# Tuning a minibinder against an SRPBCC family protein

The target was an SRPBCC family protein from a hydrothermal vent metagenome, possibly one domain of a longer chain.

Target sequence: MKIHTAVGQYNASPDVLFSLLSKEENLPKWASNFCTSIEQREDHYFITTTSGQELCFKIEANAETGTIDMAVGTSKDRMWSGPHRVASDNLGGSLFIFTHIQSPGQTNEEFDMGCKGLAEEFEVIRSLVD

The site included the target's loop from Q102 to T107, the helix beginning at N108, the stretch from T50 to L55, and a patch formed by T74, R78, M79 and W80. The binder had 63 residues and three helices.

Starting binder: MTAEEYSQYSTEDLAWSADVNLDFLAQVLERADARGGPSDKERAQIAYYESQIREVRKALEAR

The two are predicted to dock like this:
Amino acid sequence: MKIHTAVGQYNASPDVLFSLLSKEENLPKWASNFCTSIEQREDHYFITTTSGQELCFKIEANAETGTIDMAVGTSKDRMWSGPHRVASDNLGGSLFIFTHIQSPGQTNEEFDMGCKGLAEEFEVIRSLVD
Amino acid sequence: MTAEEYSQYSTEDLAWSADVNLDFLAQVLERADARGGPSDKERAQIAYYESQIREVRKALEAR
């Protein structure tokens, strides 16, 4: 089981960055190596992954702590979650701290490619907030 | 992923993987049926999802 933590630094304030990243509907705007679309169905979000399959997607976020947990699964009751955070960089800007935990069934090659794709997504986030 | 690799995960996490692979299998089969049969790519996807369900089951049975 592999674990990787990446950090993006932005000129935007923590509040601006958190507002973008804490909302499910914004995911396709920046996570272009992960999903192509998102749809709300009643009380759940469903993404279409770049592989063409649908998954339930959920964000659990707390603005007071800057915490953002992003989770996927077949239903909201059984999820694989990644623990993320938006924090101040103490210079007027912000940090996005993203932890990728290798899901059961994800190969080492798929995990490594996901980490490379995340670096590109961090630059997409920069274009949206900076 | 093999049953040995799956052994690193909790029983609940194995259930997560089984659910996802079963759901993806169902999605591919539905699309293939609507088209009158699976493409070569879809045959490979079906085989892969089926293999993952078997590997999860092996890991569960070993507990």

All structures and binding effects described here were computed, not measured, and may be mistaken. Each round mutated the running best and was compared with it.

## The P104 loop and the binder's third helix

Round 1 tested S17A in helix 2, where the serine lay against target P104 and hydrogen-bonded to its backbone. Predicted binding was weaker. Alanine still touched the proline but had no hydroxyl, so the lost hydrogen bond probably accounted for the cost.

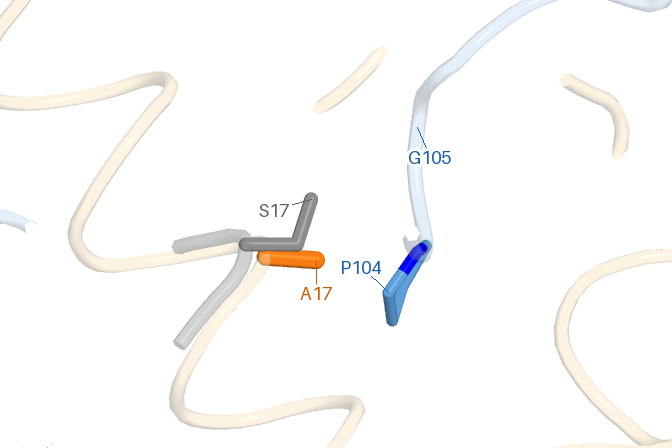
S17A beside target P104 and G105, with the old side chain in gray, the new one in orange and target residues in blue. Throughout, dashed lines are the polar contacts of just the one model drawn; the text goes by what most predictions agree on, which may be fewer bonds.

Round 2 made K41F in helix 3, replacing a lysine with no lasting target contact. This was predicted to be highly deleterious. The variant could not be placed reliably on the target, and the contacts did not explain why.

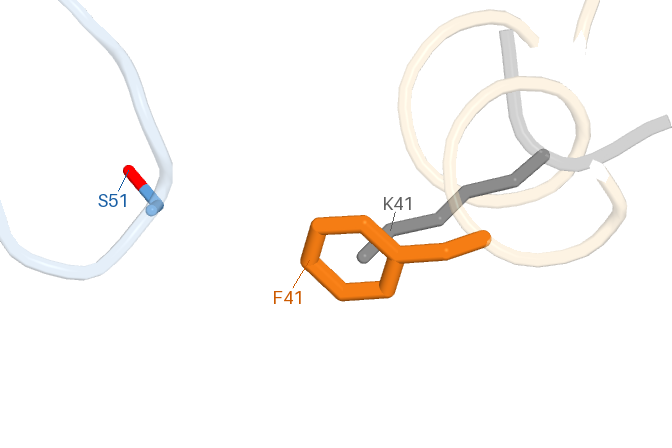
K41F near target S51.

Round 3 combined S17A, V20T and Y48M. Binder S17 had held target P104, V20 had rested on L55, and Y48 in helix 3 had hydrogen-bonded to the G105 backbone. The predicted effect was positive, and this became the running best. A17 stayed on P104, T20 touched T74 and G105, and M48 lay along T107, E109 and E110. Binder E5 and Y6 also gained hydrogen bonds, to target N108 and the P104 backbone. Flexible methionine may have fitted the start of the target helix better than a rigid ring, but no mutation could be credited alone.

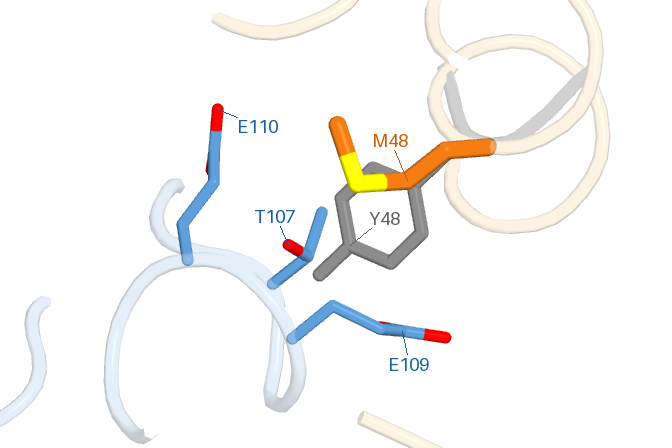
Y48M with target T107, E109 and E110, the old binder overlaid on the new pose.

## The aromatic residues of the binding face

Round 4 brought W16F, F24L and M48Y together. In helix 2, W16 had covered target R78, M79 and W80, while F24 had touched Q53, L55 and T74; M48 had met T107, E109 and E110. The variant was expected to be a much weaker binder, and no dependable complex emerged. With three contact patches altered at once, the cause was unresolved.

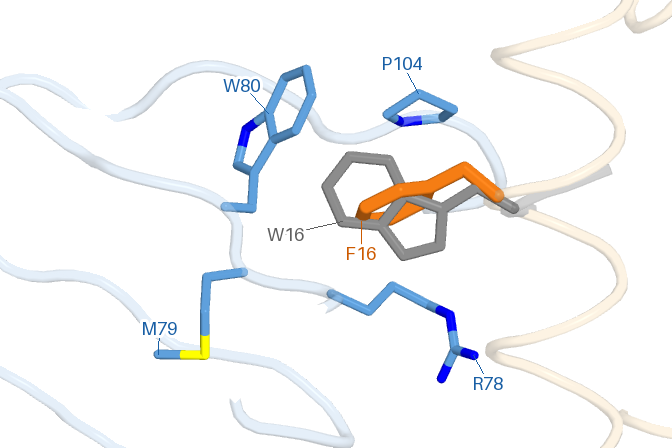
W16F with target R78, M79, W80 and P104.

Round 5 introduced Y9L, E12I and Q52L. Binder Y9, in the loop after helix 1, had leaned on target P104, E12 had grazed R78, and Q52 had touched T107. The set was predicted to be damaging. L52 kept its contact, but L9 hardly reached P104, I12 had no stable partner, and the hydrogen bonds from binder E5 and Y6 disappeared. Aromatic rings stack well on proline, so losing the tyrosine may have loosened this end of the binder.

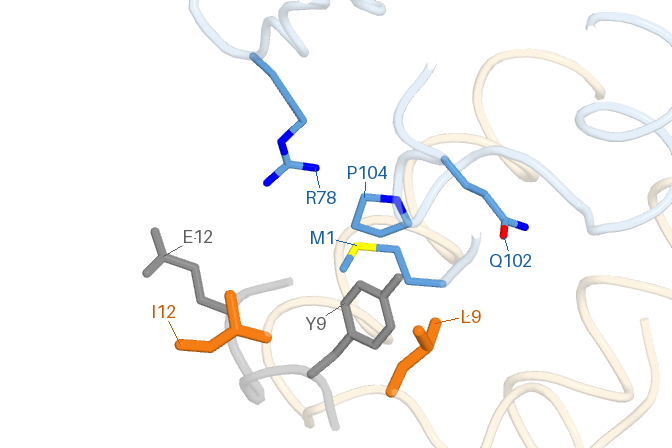
Y9L and E12I with target M1, R78, Q102 and P104.

Round 6 tried W16F alone, changing the ring that lay over target R78, M79 and W80. Predicted binding weakened. Phenylalanine reached all three and P104, but elsewhere binder F24 left T74, and R31 and Y49 lost hydrogen bonds to target S51 and E110. Tryptophan's broader ring probably filled the patch better and helped seat the rest of the binder.

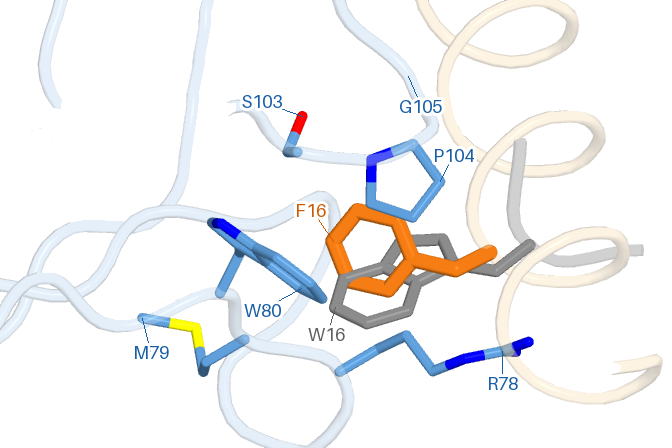
W16F among target R78, M79, W80, S103, P104 and G105.

Round 7 isolated F24L. The phenylalanine had contacted target Q53, L55 and T74, with a backbone hydrogen bond to Q53. The mutation was predicted to be beneficial and was carried into the running best. Leucine kept that bond and the Q53 and T74 contacts but no longer reached L55, and binder T20 left T74. Fewer contacts did not explain a gain, though a smaller hydrophobic side chain may have sat more comfortably against the strand.

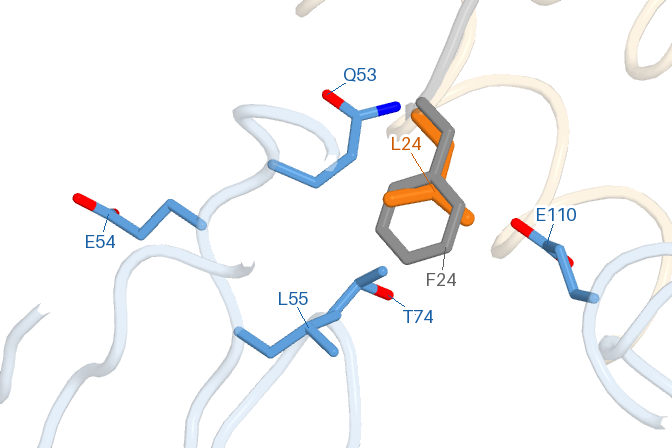
F24L with target Q53, E54, L55, T74 and E110.

## The binder's N-terminus and the middle of the interface

Round 8 made M1T, E12D and K41N. The binder's M1 had touched target Q102, the E12 backbone had hydrogen-bonded to R78, and K41 had by now reached the T50 backbone. The predicted effect was negative. T1 found a hydrogen bond to N108, but D12 and N41 held no steady partner, and binder Y6 and Y49 lost packing against P104 and E110. Asparagine was probably too short to span the gap that lysine had bridged, though its share of the loss was unknown.

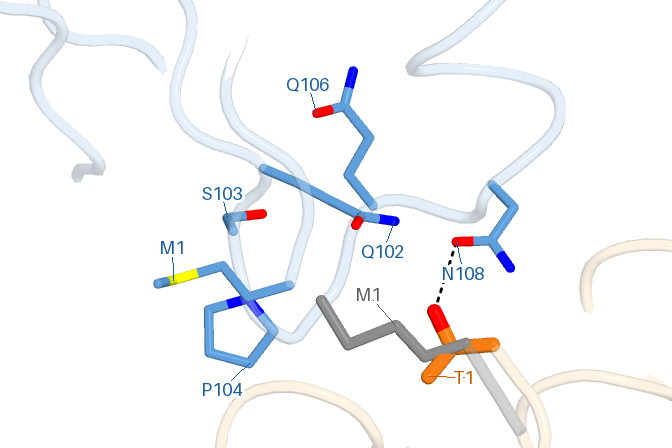
M1T with the target's M1, Q102, S103, P104, Q106 and N108.

Round 9 joined W16F, T20V and M48Y. Binder W16 had spanned target R78, M79, W80 and P104, T20 had sat against G105, and M48 had lined T107, E109 and E110. Predicted binding was far weaker, with no trustworthy placement of the binder. As in round 4, W16F and M48Y appeared together, suggesting a poor pairing, although the starting design had accommodated Y48.

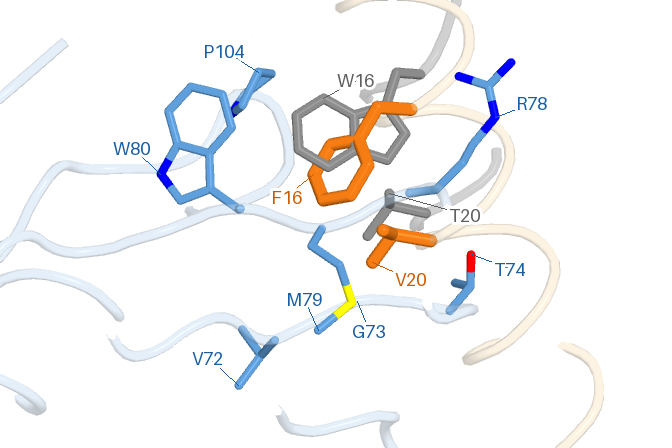
W16F and T20V with target V72, G73, T74, R78, M79, W80 and P104.

Round 10 again used W16F and T20V, at the R78 patch and G105, this time with E30R at a helix 2 position lacking regular target contact. The combination was predicted to be strongly deleterious. F16 kept the tryptophan's partners, V20 switched to T74, and R30 found none. Binder L24 and R31 lost their hydrogen bonds to target Q53, and M48 left E109. Changes in the middle of helix 2 may have shifted its far end along the strand.

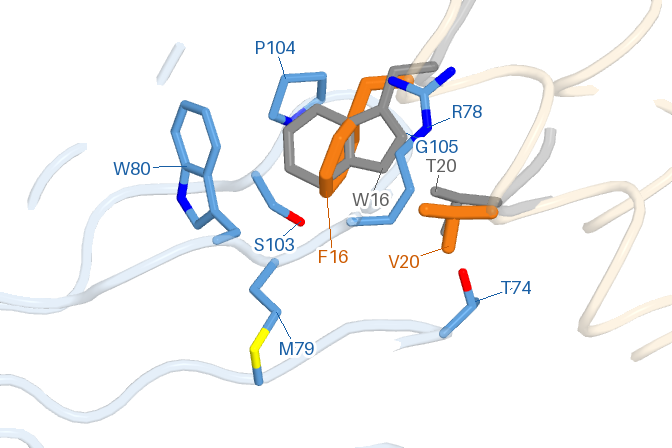
W16F and T20V with target T74, R78, M79, W80, S103, P104 and G105.

Round 11 comprised M1I, Y9F and W16H. The binder's M1 had met target Q102, Y9 had touched the target's M1 and P104, and W16 had covered R78 through W80 and P104. A much weaker binder was expected, and the modelled complex was too uncertain to interpret. Histidine is smaller and more polar than tryptophan and plausibly covered the patch poorly, but the other mutations could also have contributed.

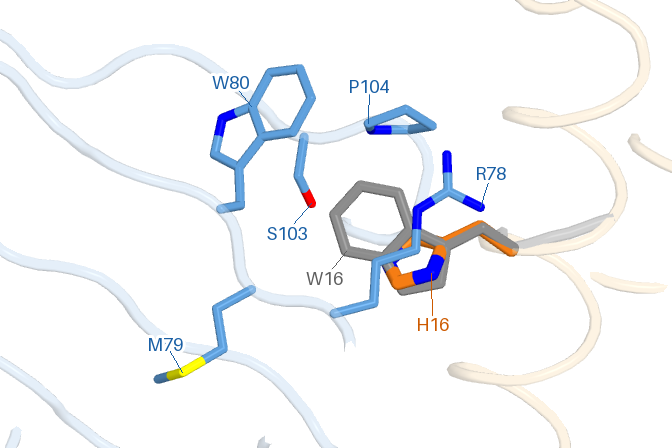
W16H with target R78, M79, W80, S103 and P104, the variant overlaid on the earlier design's pose.

Round 12 tested Y6R in helix 1, where tyrosine both rested on target P104 and hydrogen-bonded to its backbone. The predicted effect was strongly negative. Arginine made no persistent contact, and binder M1 and E5 let go of Q102 and N108. A new salt bridge between binder D23 and target R78 did not compensate. The tyrosine probably anchored helix 1, offering a flat ring and a hydroxyl that a flexible, charged chain could not replace.

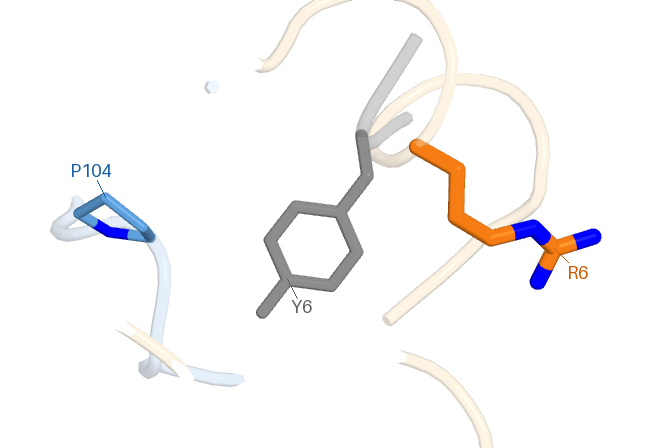
Y6R beside target P104.

## The Q53 strand and the edges of the site

Round 13 applied M1E, L24F and Q27E. Binder M1 had touched target Q102, L24 had contacted Q53 and T74, and Q27 had lain against E54 and hydrogen-bonded to its backbone. Predicted binding fell sharply. E1 kept Q102 and bonded to the target's M1 backbone, and F24 regained L55, but E27 only brushed the strand, and binder R31 lost its bond to Q53. Glutamate lacks glutamine's amide donor and may have been repelled by E54. The change at position 24 also reversed an earlier predicted gain.

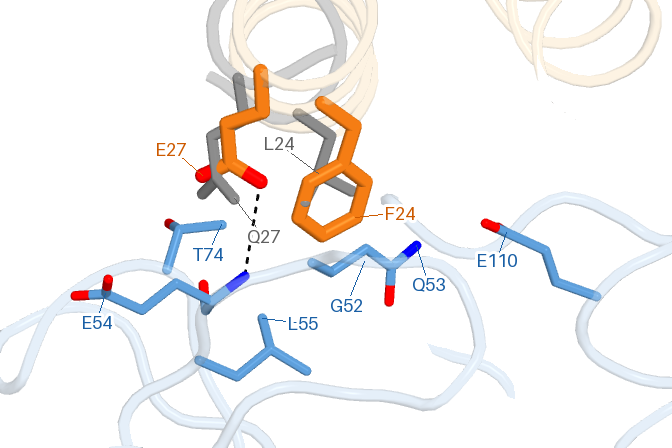
L24F and Q27E with target G52, Q53, E54, L55, T74 and E110.

Round 14 made E5Q in helix 1, where glutamate had hydrogen-bonded to target N108. This was predicted to be roughly neutral, and the running best kept E5. Glutamine preserved the bond, suggesting that reach and polarity mattered more here than charge.

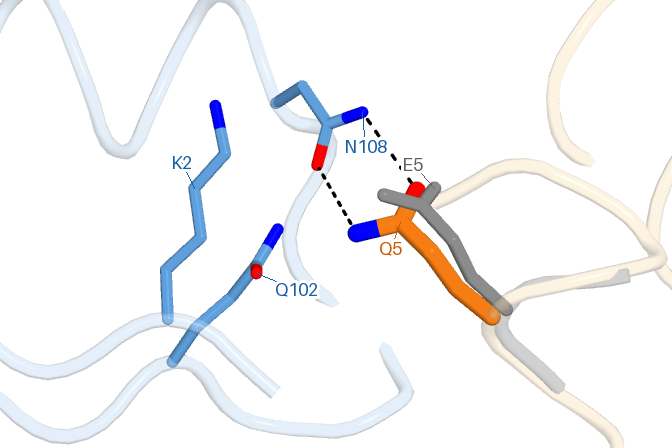
E5Q with target K2, Q102 and N108.

Round 15 grouped Y9F, A17L and R31S. Binder Y9 had contacted the target's M1 and P104, A17 had touched P104, and R31 had hydrogen-bonded to Q53 and the G52 backbone. These were predicted to be severely damaging, and no convincing bound arrangement was found. Leucine may have crowded the proline, and serine was probably too short to replace arginine, but neither was tested alone.

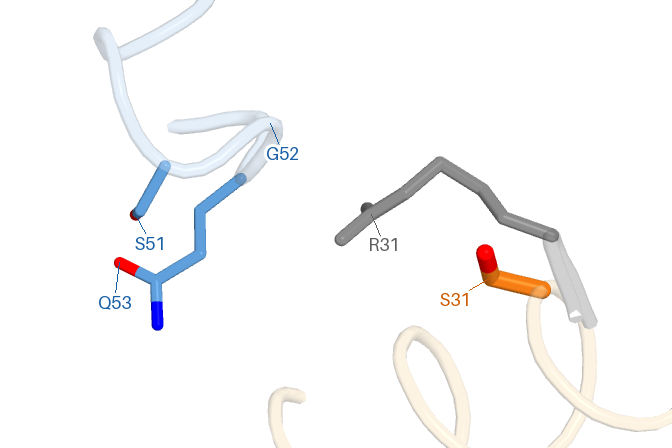
R31S with target S51, G52 and Q53.

Round 16 combined W16F, D19G and M48P. Binder W16 had occupied the R78 patch, D19 had no consistent partner, and M48 had touched target T107, E109 and E110. The result was expected to be a far weaker binder. F16 stayed on its patch and G19 skimmed R78, but P48 lost hold of the target, and hydrogen bonds to N108 and Q53 vanished. Glycine and proline both tend to destabilize helices, which may have added to the cost of W16F.

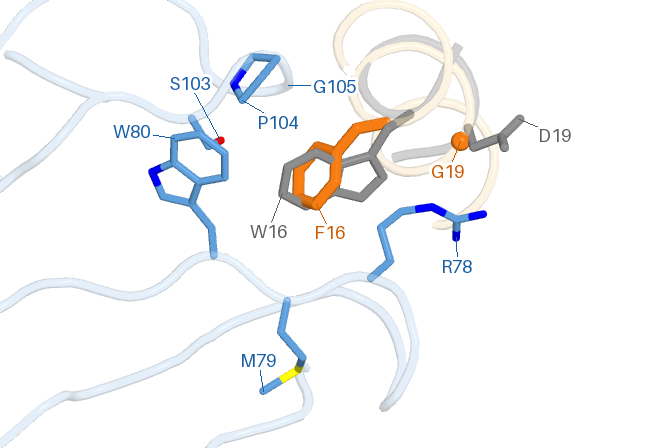
W16F and D19G with target R78, M79, W80, S103, P104 and G105.

Round 17 tried E5T, A17Q and Q27L, at residues that had engaged target N108, P104 and E54, respectively. Predicted binding was much weaker. The binder adopted a different pose, with T5 hydrogen-bonding to target Q40, Q17 bonding to E25, N26 and K29, and L27 lacking a steady contact. A larger residue beside P104, together with the loss of Q27's amide, may have disfavored the original site.

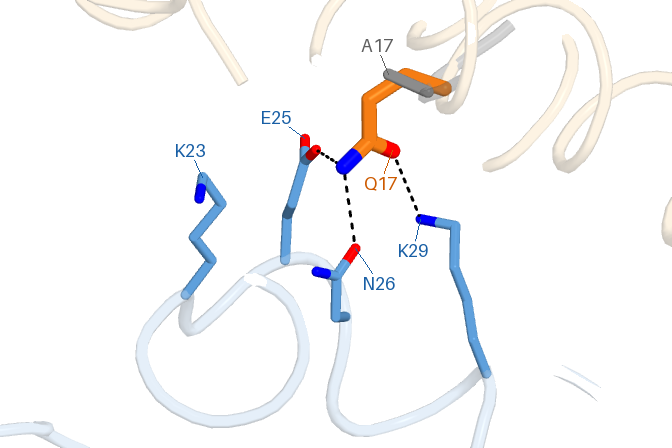
A17Q with target K23, E25, N26 and K29, the old binder overlaid on the new pose.

## What the target asks of a binder

The overall best came from round 7 and carried S17A, V20T, F24L and Y48M. Its interface was modelled with confidence, and its predicted binding was much stronger than that of the starting design.

Final binder: MTAEEYSQYSTEDLAWAADTNLDLLAQVLERADARGGPSDKERAQIAMYESQIREVRKALEAR

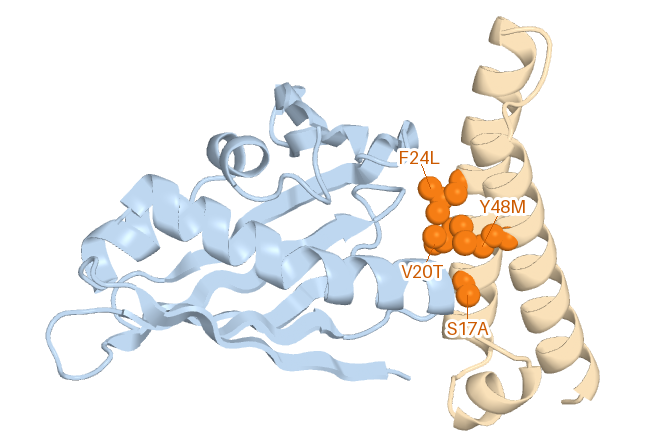
The final complex, with the target in pale blue, the binder in pale orange and the side chains changed from the start as orange spheres.

The predictions favored surrounding target P104 with aromatic and small residues. Single mutations supported tyrosine at binder position 6 and tryptophan at 16, which also covered target R78, M79 and W80. Combined mutations pointed more tentatively to tyrosine at 9 and a small side chain at 17, although alanine there was predicted to help only in company with T20 and M48.

Along the target's Q53 strand, the predictions preferred leucine to phenylalanine at binder position 24, with Q27 and R31 supplying hydrogen bonds. Methionine at 48 appeared to suit T107, E109 and E110, and either glutamate or glutamine at 5 served N108.

The predictions argued against shrinking W16, putting arginine at 6 or placing phenylalanine at 41. On evidence from combinations only, they also discouraged larger residues at 17, replacing the amide at 27, and introducing glycine or proline into the contacting helices.